A histidine at the end of a short strand marks this site on the UPF0213 protein in the VLF1-GP41 intergenic region, from Alphabaculovirus. Around it lie a helix and several loops, with leucines offering nonpolar surface. The binder is a nanobody of 121 residues, numbered sequentially along its chain rather than by an antibody scheme.

Target sequence: MATTLYTNKVWCVYILRQDNGKLYTGITSNLNRRIKQHSNKQGAKCLRNATNLRLVYHSASAYDYNTAARMEYNLKRKCSKYFKLRLIKAKPLLLHKFLLANKL

Starting nanobody: EVQLVESGGGLVQPGGSLRLSCAASGFTIGPYAMAWYRQAPGKGRELVAGITSDGSPEYADSVKGRFTISRDNAKNTLYLQMNSLRPEDTAVYYCAAISESLVLYGNLEHWGQGTLVTVSS

Here is the predicted structure of the unmutated complex.
């Protein structure tokens, strides 16, 4: 991988599931590092007390920050849990195409 | 040591073809989704094509119909056939392995070092 600033602009969207079935949506430019932070309970505050977090989806690392952040917002604020479960089952590599096909 | 090594880049005239290869060592590509990315000078990296572990391909709109991604798990190798090449396809092309395993540990992505493709008269 190139170490220039050009290579640090790609983000992905991911979804975690808690034991109680609640879903958490996040974005990151370093999926390996971010998932490790969650496994050590050093991730988001709302997950601080969660047990047995599971990664249930991640997109390809294909987006600039603003695009990833917009998709994250839409998933958190404009999508039902049922829609998110459909997304998780579909496992789209290119998340933006899946969202566009569903008017998001 | 995990490695992805791209080859097959070079100089080609517009309308020409090239076939890129990505050889993996230190792991087997079978359980991974595989992808080709590219980065043109002064531009951000973009996903060109991906292929799931079971062989389902996806393409960026800019290359659909011209590029074909394929994998040969027995040879531990990913390919990109690039036809009808255009000057805007000029970029360094990178191979990536993307874990389909959904665990909270380990390396979920591996990247190659890139191979240069130049499309010019």
């Amino acid at each position: 991988m190139a170490t220039t600033l050009y290579t640090n602009k790609v983000w992905c969207v991911y979804i975690l599931r808690q034991d109680n079935g609640k879903l958490y949506t996040g974005i990151t430019s370093n999926l390996n590092r971010r998932i490790k932070q969650h496994s050590n309970k050093q991730g988001a505050k709302c997950l601080r007390n969660a047990t047995n977090l599971r990664l249930v989806y991640h997109s390809a690392s294909a987006y600039d920050y603003n695009t990833a952040a917009r998709m994250e917002y839409n998933l958190k604020r404009k999508c039902s849990k049922y829609f998110k479960l459909r997304l998780i089952k579909a496992k789209p590599l290119l998340l933006h195409k899946f969202l566009l096909a569903n008017k998001l | 040591e995990v490695q992805l090594v791209e080859s097959g880049g070079g100089l080609v005239q517009p309308g020409g073809s090239l076939r890129l290869s990505c050889a993996a060592s230190g792991f087997t590509i079978g359980p991974y989704a595989m992808a080709w990315y590219r980065q043109a000078p002064g531009k951000g990296r973009e996903l060109v094509a991906g292929i799931t572990s079971d062989g389902s391909p996806e393409y960026a709109d800019s290359v659909k119909g011209r590029f074909t991604i394929s994998r040969d798990n027995a040879k531990n190798t990913l390919y990109l056939q690039m036809n009808s090449l255009r000057p805007e396809d000029t970029a360094v092309y990178y191979c990536a392995a993307i874990s389909e395993s959904l665990v909270l540990y380990g390396n979920l992505e591996h990247w190659g070092q890139g191979t240069l493709v130049t499309v010019s008269s």

Every structure and every change in binding described here comes from computation, with nothing measured.

That histidine is the target's H58. At the start, the binder's CDR3 lies against its strand and the helix carrying L31, N32 and I35, while CDR1, CDR2 and the framework meet the target's loops. Each mutant is built on, and compared with, the best design so far, which we call the parent sequence. Edited positions always belong to the binder.

The first mutant combines E58→F in CDR2 with S101→L in CDR3. E58 hydrogen-bonds to the backbone of the target's L94, while S101 has no lasting contact. The pair is predicted to make the nanobody bind far worse. No reliable bound arrangement emerges, so contacts cannot tell us whether one edit or the combination is responsible. Neither is kept.

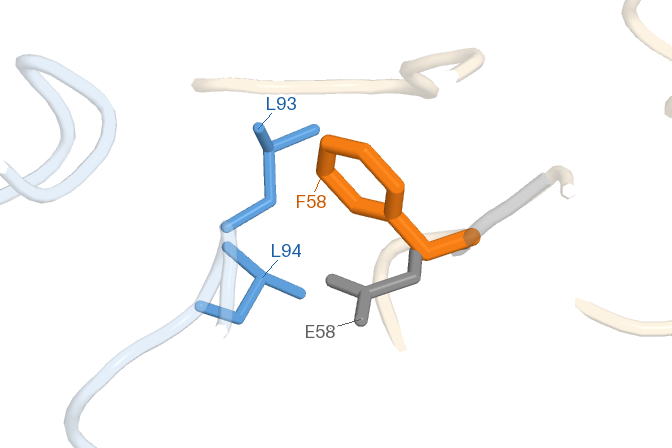
E58→F overlaid on the parent's pose near target L93 and L94, with the old side chain gray, the new one orange and target residues blue. Only one of the repeated predictions is pictured each time, with dashes for its possible hydrogen bonds; the discussion ignores those that don't recur across predictions.

Next, E100→H joins S101→L, changing two CDR3 residues that make no consistent contact with the target. By the model's reckoning, this mutant binds about as well as the parent sequence. H100 only grazes the target's K91 and L101 finds no partner, which probably leaves the interface much as it was. The starting design remains the parent.

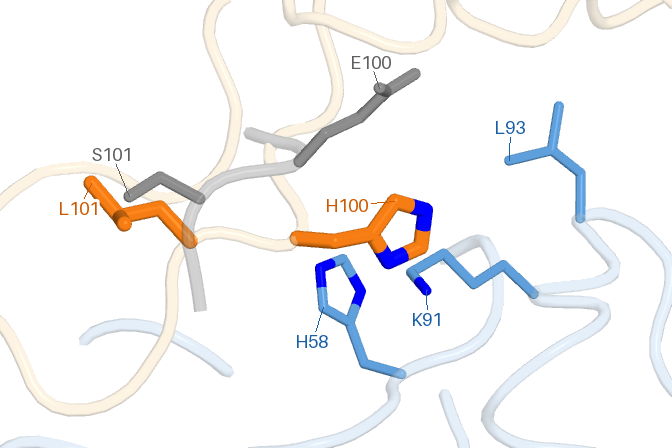
E100→H and S101→L, with target H58, K91 and L93.

Now pair E58→F with S99→D. E58 bonds to the backbone of target L94, and the backbone of S99, in CDR3, bonds to target H58. Applied together, the edits are predicted to benefit binding, and both are carried forward.

F58 rests against the target's L93 and L94, while D99 preserves the backbone bond. The nanobody also shifts: its framework residues Y37 and R45 gain contacts along the target's N8, K9 and V10, while its L47 leaves target L94, and its Y59 and D61 release target K97. An aromatic ring plausibly suits the two leucines, but this mutant cannot divide the credit between its edits.

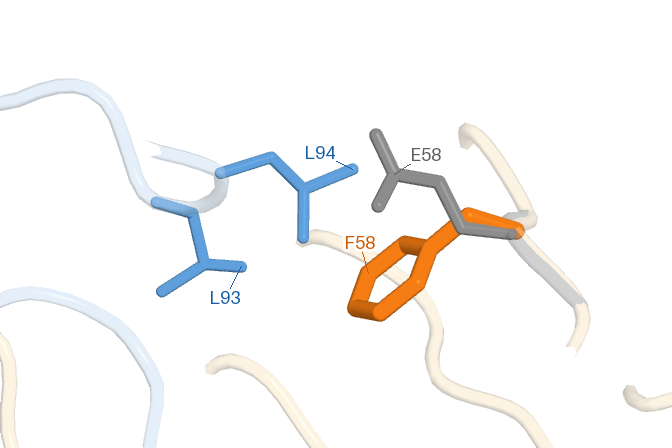
E58→F beside target L93 and L94, with the old binder overlaid on the new pose.

L102→Q changes a CDR3 leucine that lies against L55 and V56 on the target's strand. When you put it into the binder, predicted affinity falls sharply. The model cannot place the mutant with confidence. Glutamine's polar amide is probably a poor cover for this nonpolar patch.

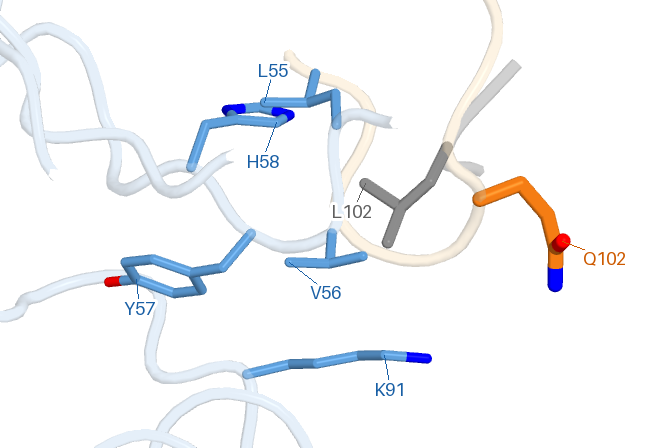
L102→Q, with target L55, V56, Y57, H58 and K91.

L102→Y replaces the same leucine, on target L55 and V56, with an aromatic residue. With it in place, modelled binding is far weaker than for the parent sequence, and again no dependable complex appears. Taken together, the two substitutions suggest that the patch needs leucine's size and shape as well as its nonpolar character. L102 stays.

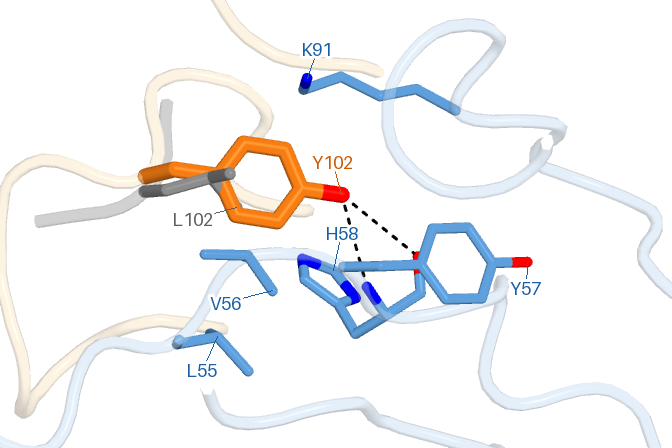
L102→Y, with target L55, V56, Y57, H58 and K91.

N107→D puts a negative charge on a CDR3 residue that only brushes the target's N32. The edit is predicted to make the nanobody bind far worse, and it is dropped. There is no trustworthy pose to inspect, and so faint an original contact does not explain so large a loss.

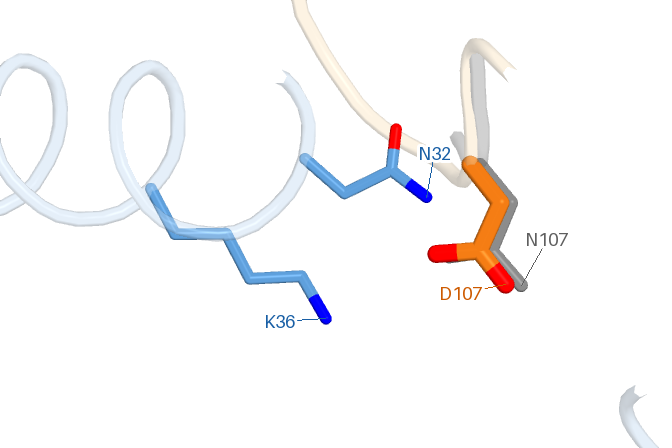
N107→D, with target N32 and K36.

E100→H is now tried alone, replacing a glutamate that still has no regular partner on the target. By the model's reckoning, this mutant is a stronger binder, and it becomes the parent sequence.

H100 hydrogen-bonds to the target's backbone at H58, K91 and L93 and nestles against K91 and L93. Elsewhere, the binder's N107 settles onto target N32. Histidine can donate hydrogen bonds to backbone carbonyls, which a charged glutamate cannot, and this may let it link the strand and the loop. The same edit brought no gain alongside S101→L in the starting design, so its surroundings seem to matter.

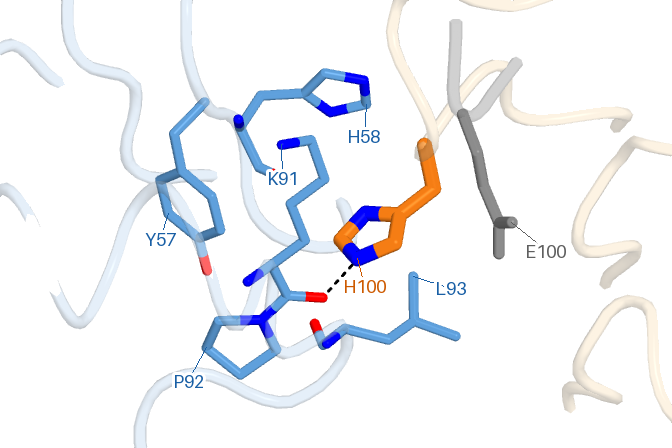
E100→H, with target Y57, H58, K91, P92 and L93.

H100→Y exchanges that histidine, with its bonds to the backbone of target H58, K91 and L93, for a larger ring. Applied to this binder, it is predicted to be highly detrimental, and no convincing bound structure results. Tyrosine's rigid ring may hold its hydroxyl where it cannot reproduce those bonds. H100 is retained.

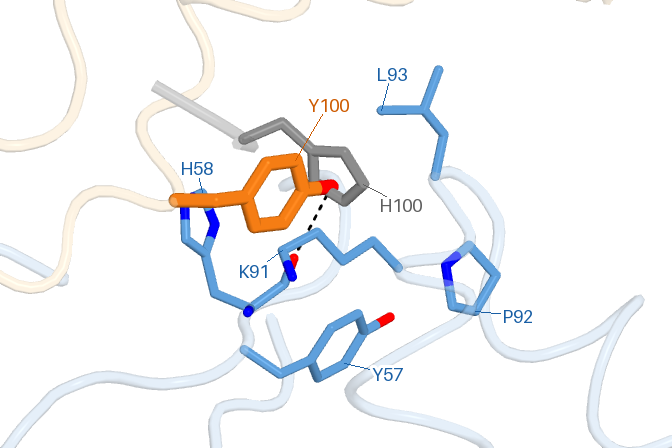
H100→Y, with target Y57, H58, K91, P92 and L93.

I98→S puts a small polar residue in place of a CDR3 isoleucine that makes only glancing contact with target H58. When you make this edit, computed affinity drops steeply, and the binder's placement becomes uncertain. The contact alone does not account for this. Isoleucine may support the shape of CDR3, and it stays.

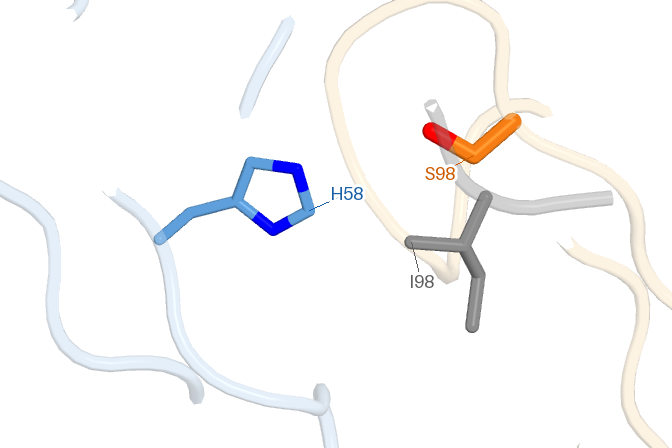
I98→S, with target H58.

E109→R reverses a charge in CDR3. The glutamate leans on the target's L31, hydrogen-bonds to its S61 and uses its own backbone to bond to target N32. With arginine in place, predicted binding is far weaker than for the parent sequence. The model finds no clear way to seat the mutant, perhaps because a long, positive side chain cannot accept a hydrogen bond from serine as a carboxylate can.

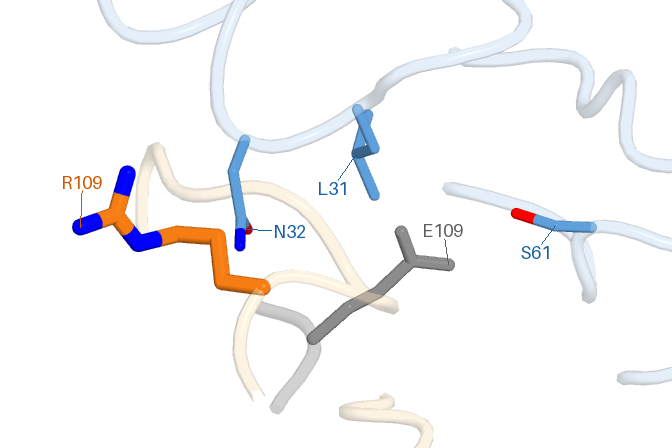
E109→R overlaid on the parent's pose, with target L31, N32 and S61.

E109→V tries a short, nonpolar residue where the glutamate meets target L31, N32 and S61. It is predicted to make the nanobody bind far worse, with no reliable complex to examine. Valine could in principle suit a neighboring leucine, but its side chain cannot hydrogen-bond, which again points to the link with S61. E109 remains.

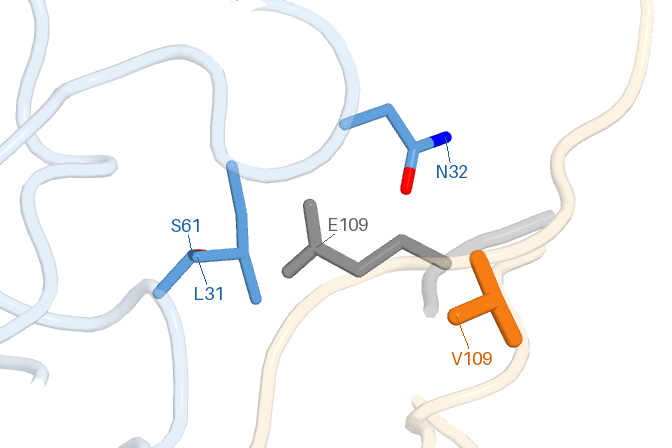
E109→V overlaid on the parent's pose, with target L31, N32 and S61.

The next mutant combines A33→Y in CDR1 with N107→L in CDR3. A33 touches the target's L93, and N107 rests on its N32. By the model's reckoning, this is a far weaker binder than the parent sequence, and both edits are discarded.

Y33 reaches target A60 as well as L93, while L107 only skims N32. The binder's H100 gains contact with target H58 but loses its bond to the K91 backbone, and the binder's E109 loses its bond to target S61. The added packing may not repay the lost hydrogen bonds, though neither edit can be blamed alone.

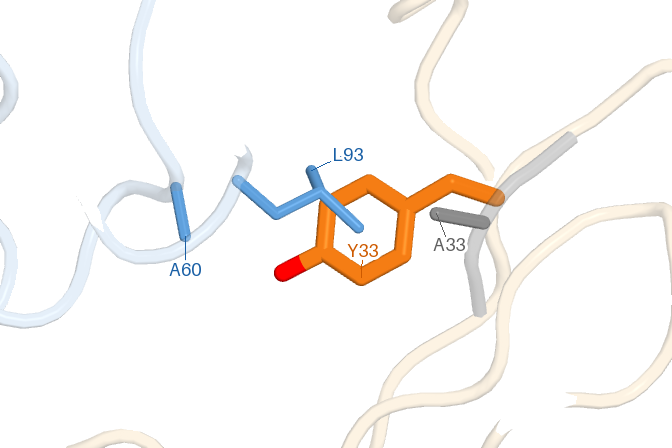
A33→Y, with target A60 and L93.

L108→Y enlarges a CDR3 residue that sits against the target's L31, I35 and L55 and bonds through its backbone to target N32. Applied to this binder, the edit is predicted to be beneficial, and it enters the parent sequence. Y108 keeps the same partners and the same backbone bond, so no new contact explains the gain. Its broader ring probably fills the nonpolar surface between helix and strand more completely.

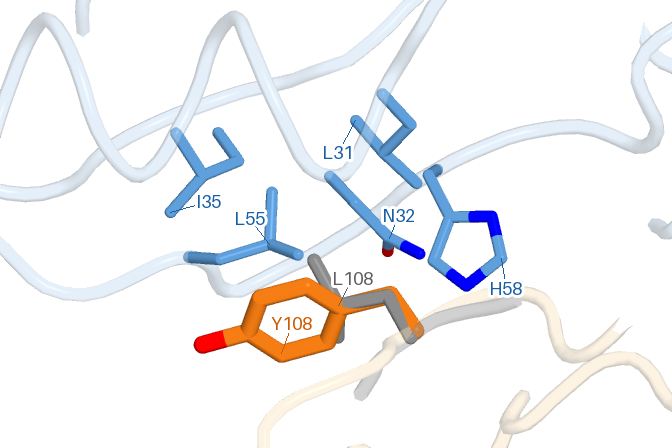
L108→Y, with target L31, N32, I35, L55 and H58.

E109→L returns to the glutamate, which in this parent bonds to target S61 and, through its backbone, to target N32. When you put leucine there, expected affinity falls a long way, and no well-defined pose is found. Leucine is closer to glutamate in size than valine is, so the missing carboxylate looks like the common cause across all three replacements. E109 is kept.

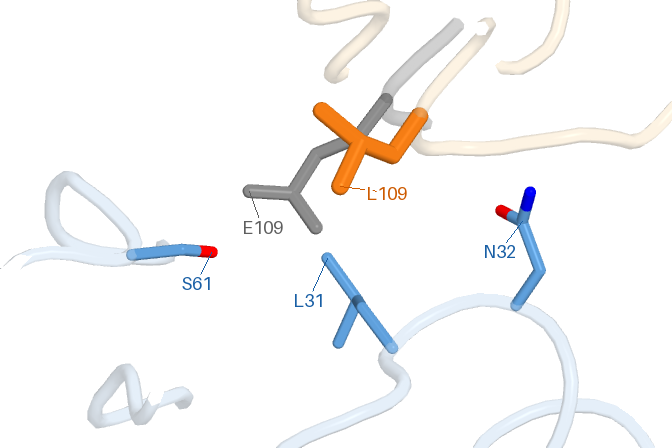
E109→L, with target L31, N32 and S61.

Y108→S keeps a hydroxyl but removes the ring that covers target L31, I35 and L55. With serine in place, modelled binding is far weaker than for the parent sequence, and the bound arrangement is unresolved. Serine could still offer the backbone bond to target N32, so the likely loss is the nonpolar bulk that leucine and tyrosine both supply. Y108 stays.

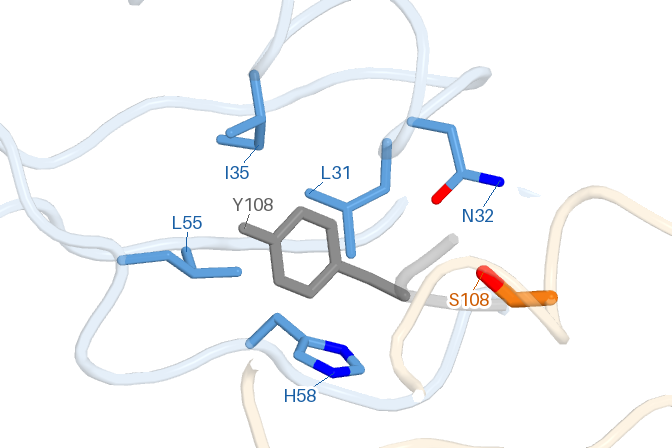
Y108→S overlaid on the parent's pose, with target L31, N32, I35, L55 and H58.

H100→R replaces a histidine that now bonds to the backbone of target H58 and K91 and lies against K91 and L93. The nanobody is predicted to bind about as well as before, so the parent sequence is unchanged. R100 bonds to the target's backbone at H58, K91 and P92 and still touches L93, though it no longer packs against K91. As a flexible hydrogen-bond donor, arginine can apparently do histidine's job where tyrosine cannot.

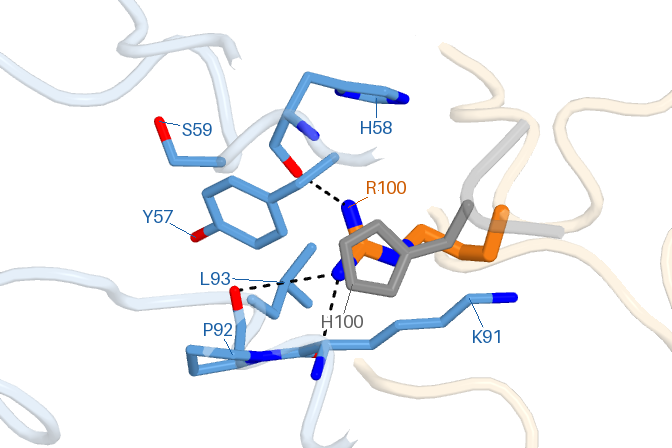
H100→R, with target Y57, H58, S59, K91, P92 and L93.

F58→E restores the original CDR2 glutamate in place of the ring lying on target L93 and L94. By the model's reckoning, this mutant is a far weaker binder, so F58 is retained.

E58 touches target L94 and forms a salt bridge with target K97, but gives up L93. The binder's K64 comes close to the like charge of K97, its Y37 leaves target V10, and its E109 loses the backbone bond to target N32. This single edit shows that F58 matters in the current parent, probably because covering both leucines helps seat the whole nanobody.

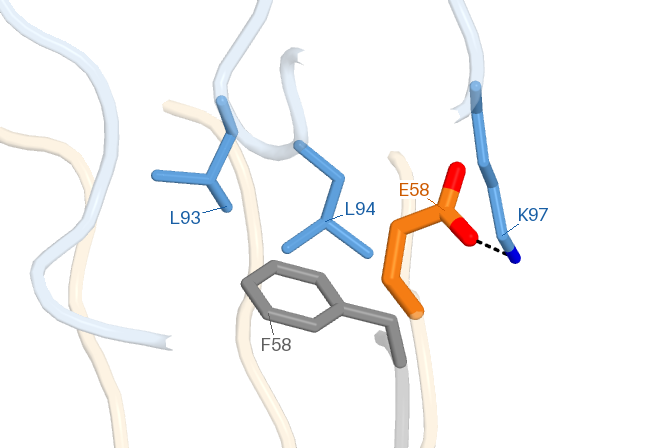
F58→E, with target L93, L94 and K97.

Now combine H100→R with N107→D. H100 bonds to the backbone of target H58 and K91 and rests on K91 and L93, while N107 hardly reaches target N32. Applied to this binder, the pair is predicted to be roughly neutral, and it is not adopted.

R100 again bonds to the target's backbone at H58, K91 and P92 and touches L93, and D107 remains at the fringe of N32. The large penalty seen earlier for N107→D is absent. Positions 100 and 108 both differ from that mutant, but the contacts do not reveal why aspartate is now tolerated.

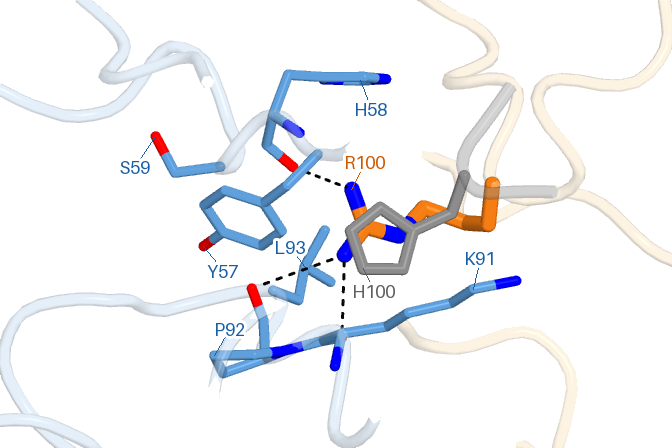
H100→R in the double mutant, with target Y57, H58, S59, K91, P92 and L93.

The best design overall carries E58→F, S99→D, E100→H and L108→Y. It is predicted to bind far better than the starting nanobody, with moderate confidence in the modelled interface.

Final nanobody: EVQLVESGGGLVQPGGSLRLSCAASGFTIGPYAMAWYRQAPGKGRELVAGITSDGSPFYADSVKGRFTISRDNAKNTLYLQMNSLRPEDTAVYYCAAIDHSLVLYGNYEHWGQGTLVTVSS

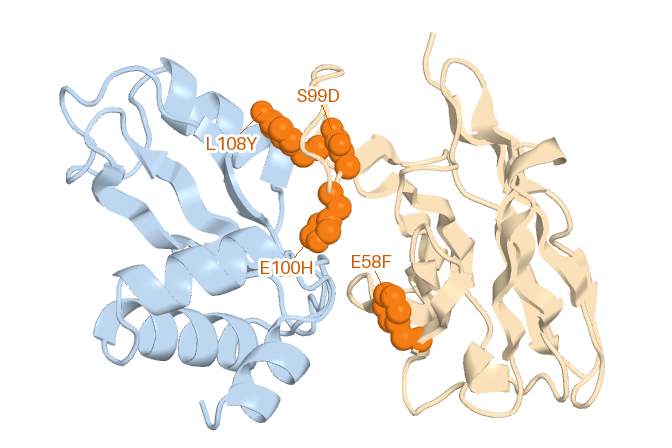
The whole final complex, with the target pale blue, the binder pale orange and the side chains that differ from the start as orange spheres.

Against this target, the predictions favor a binder that covers three nonpolar patches with well-fitted side chains. Phenylalanine at 58 suits the target's L93 and L94. Leucine at 102 suits its L55 and V56, where glutamine and tyrosine both fare badly. Position 108 needs bulk against the target's L31, I35 and L55, with tyrosine preferred to leucine and serine far behind.

The predictions also favor two polar anchors. Position 100 calls for a donor that can reach the target's backbone around H58 and K91, either histidine or arginine. Position 109 calls for glutamate facing target S61. At 99, serine and aspartate both make the backbone bond to target H58, and aspartate's own contribution is untested.

To preserve predicted affinity, avoid tyrosine at 100, nonpolar or positive replacements at 109, serine at 98, and the pairing of tyrosine at 33 with leucine at 107. Do not trade the ring at 58 for a salt bridge. Treat even a lightly engaged position such as 107 with care, since the same edit can be costly in one sequence and tolerated in another.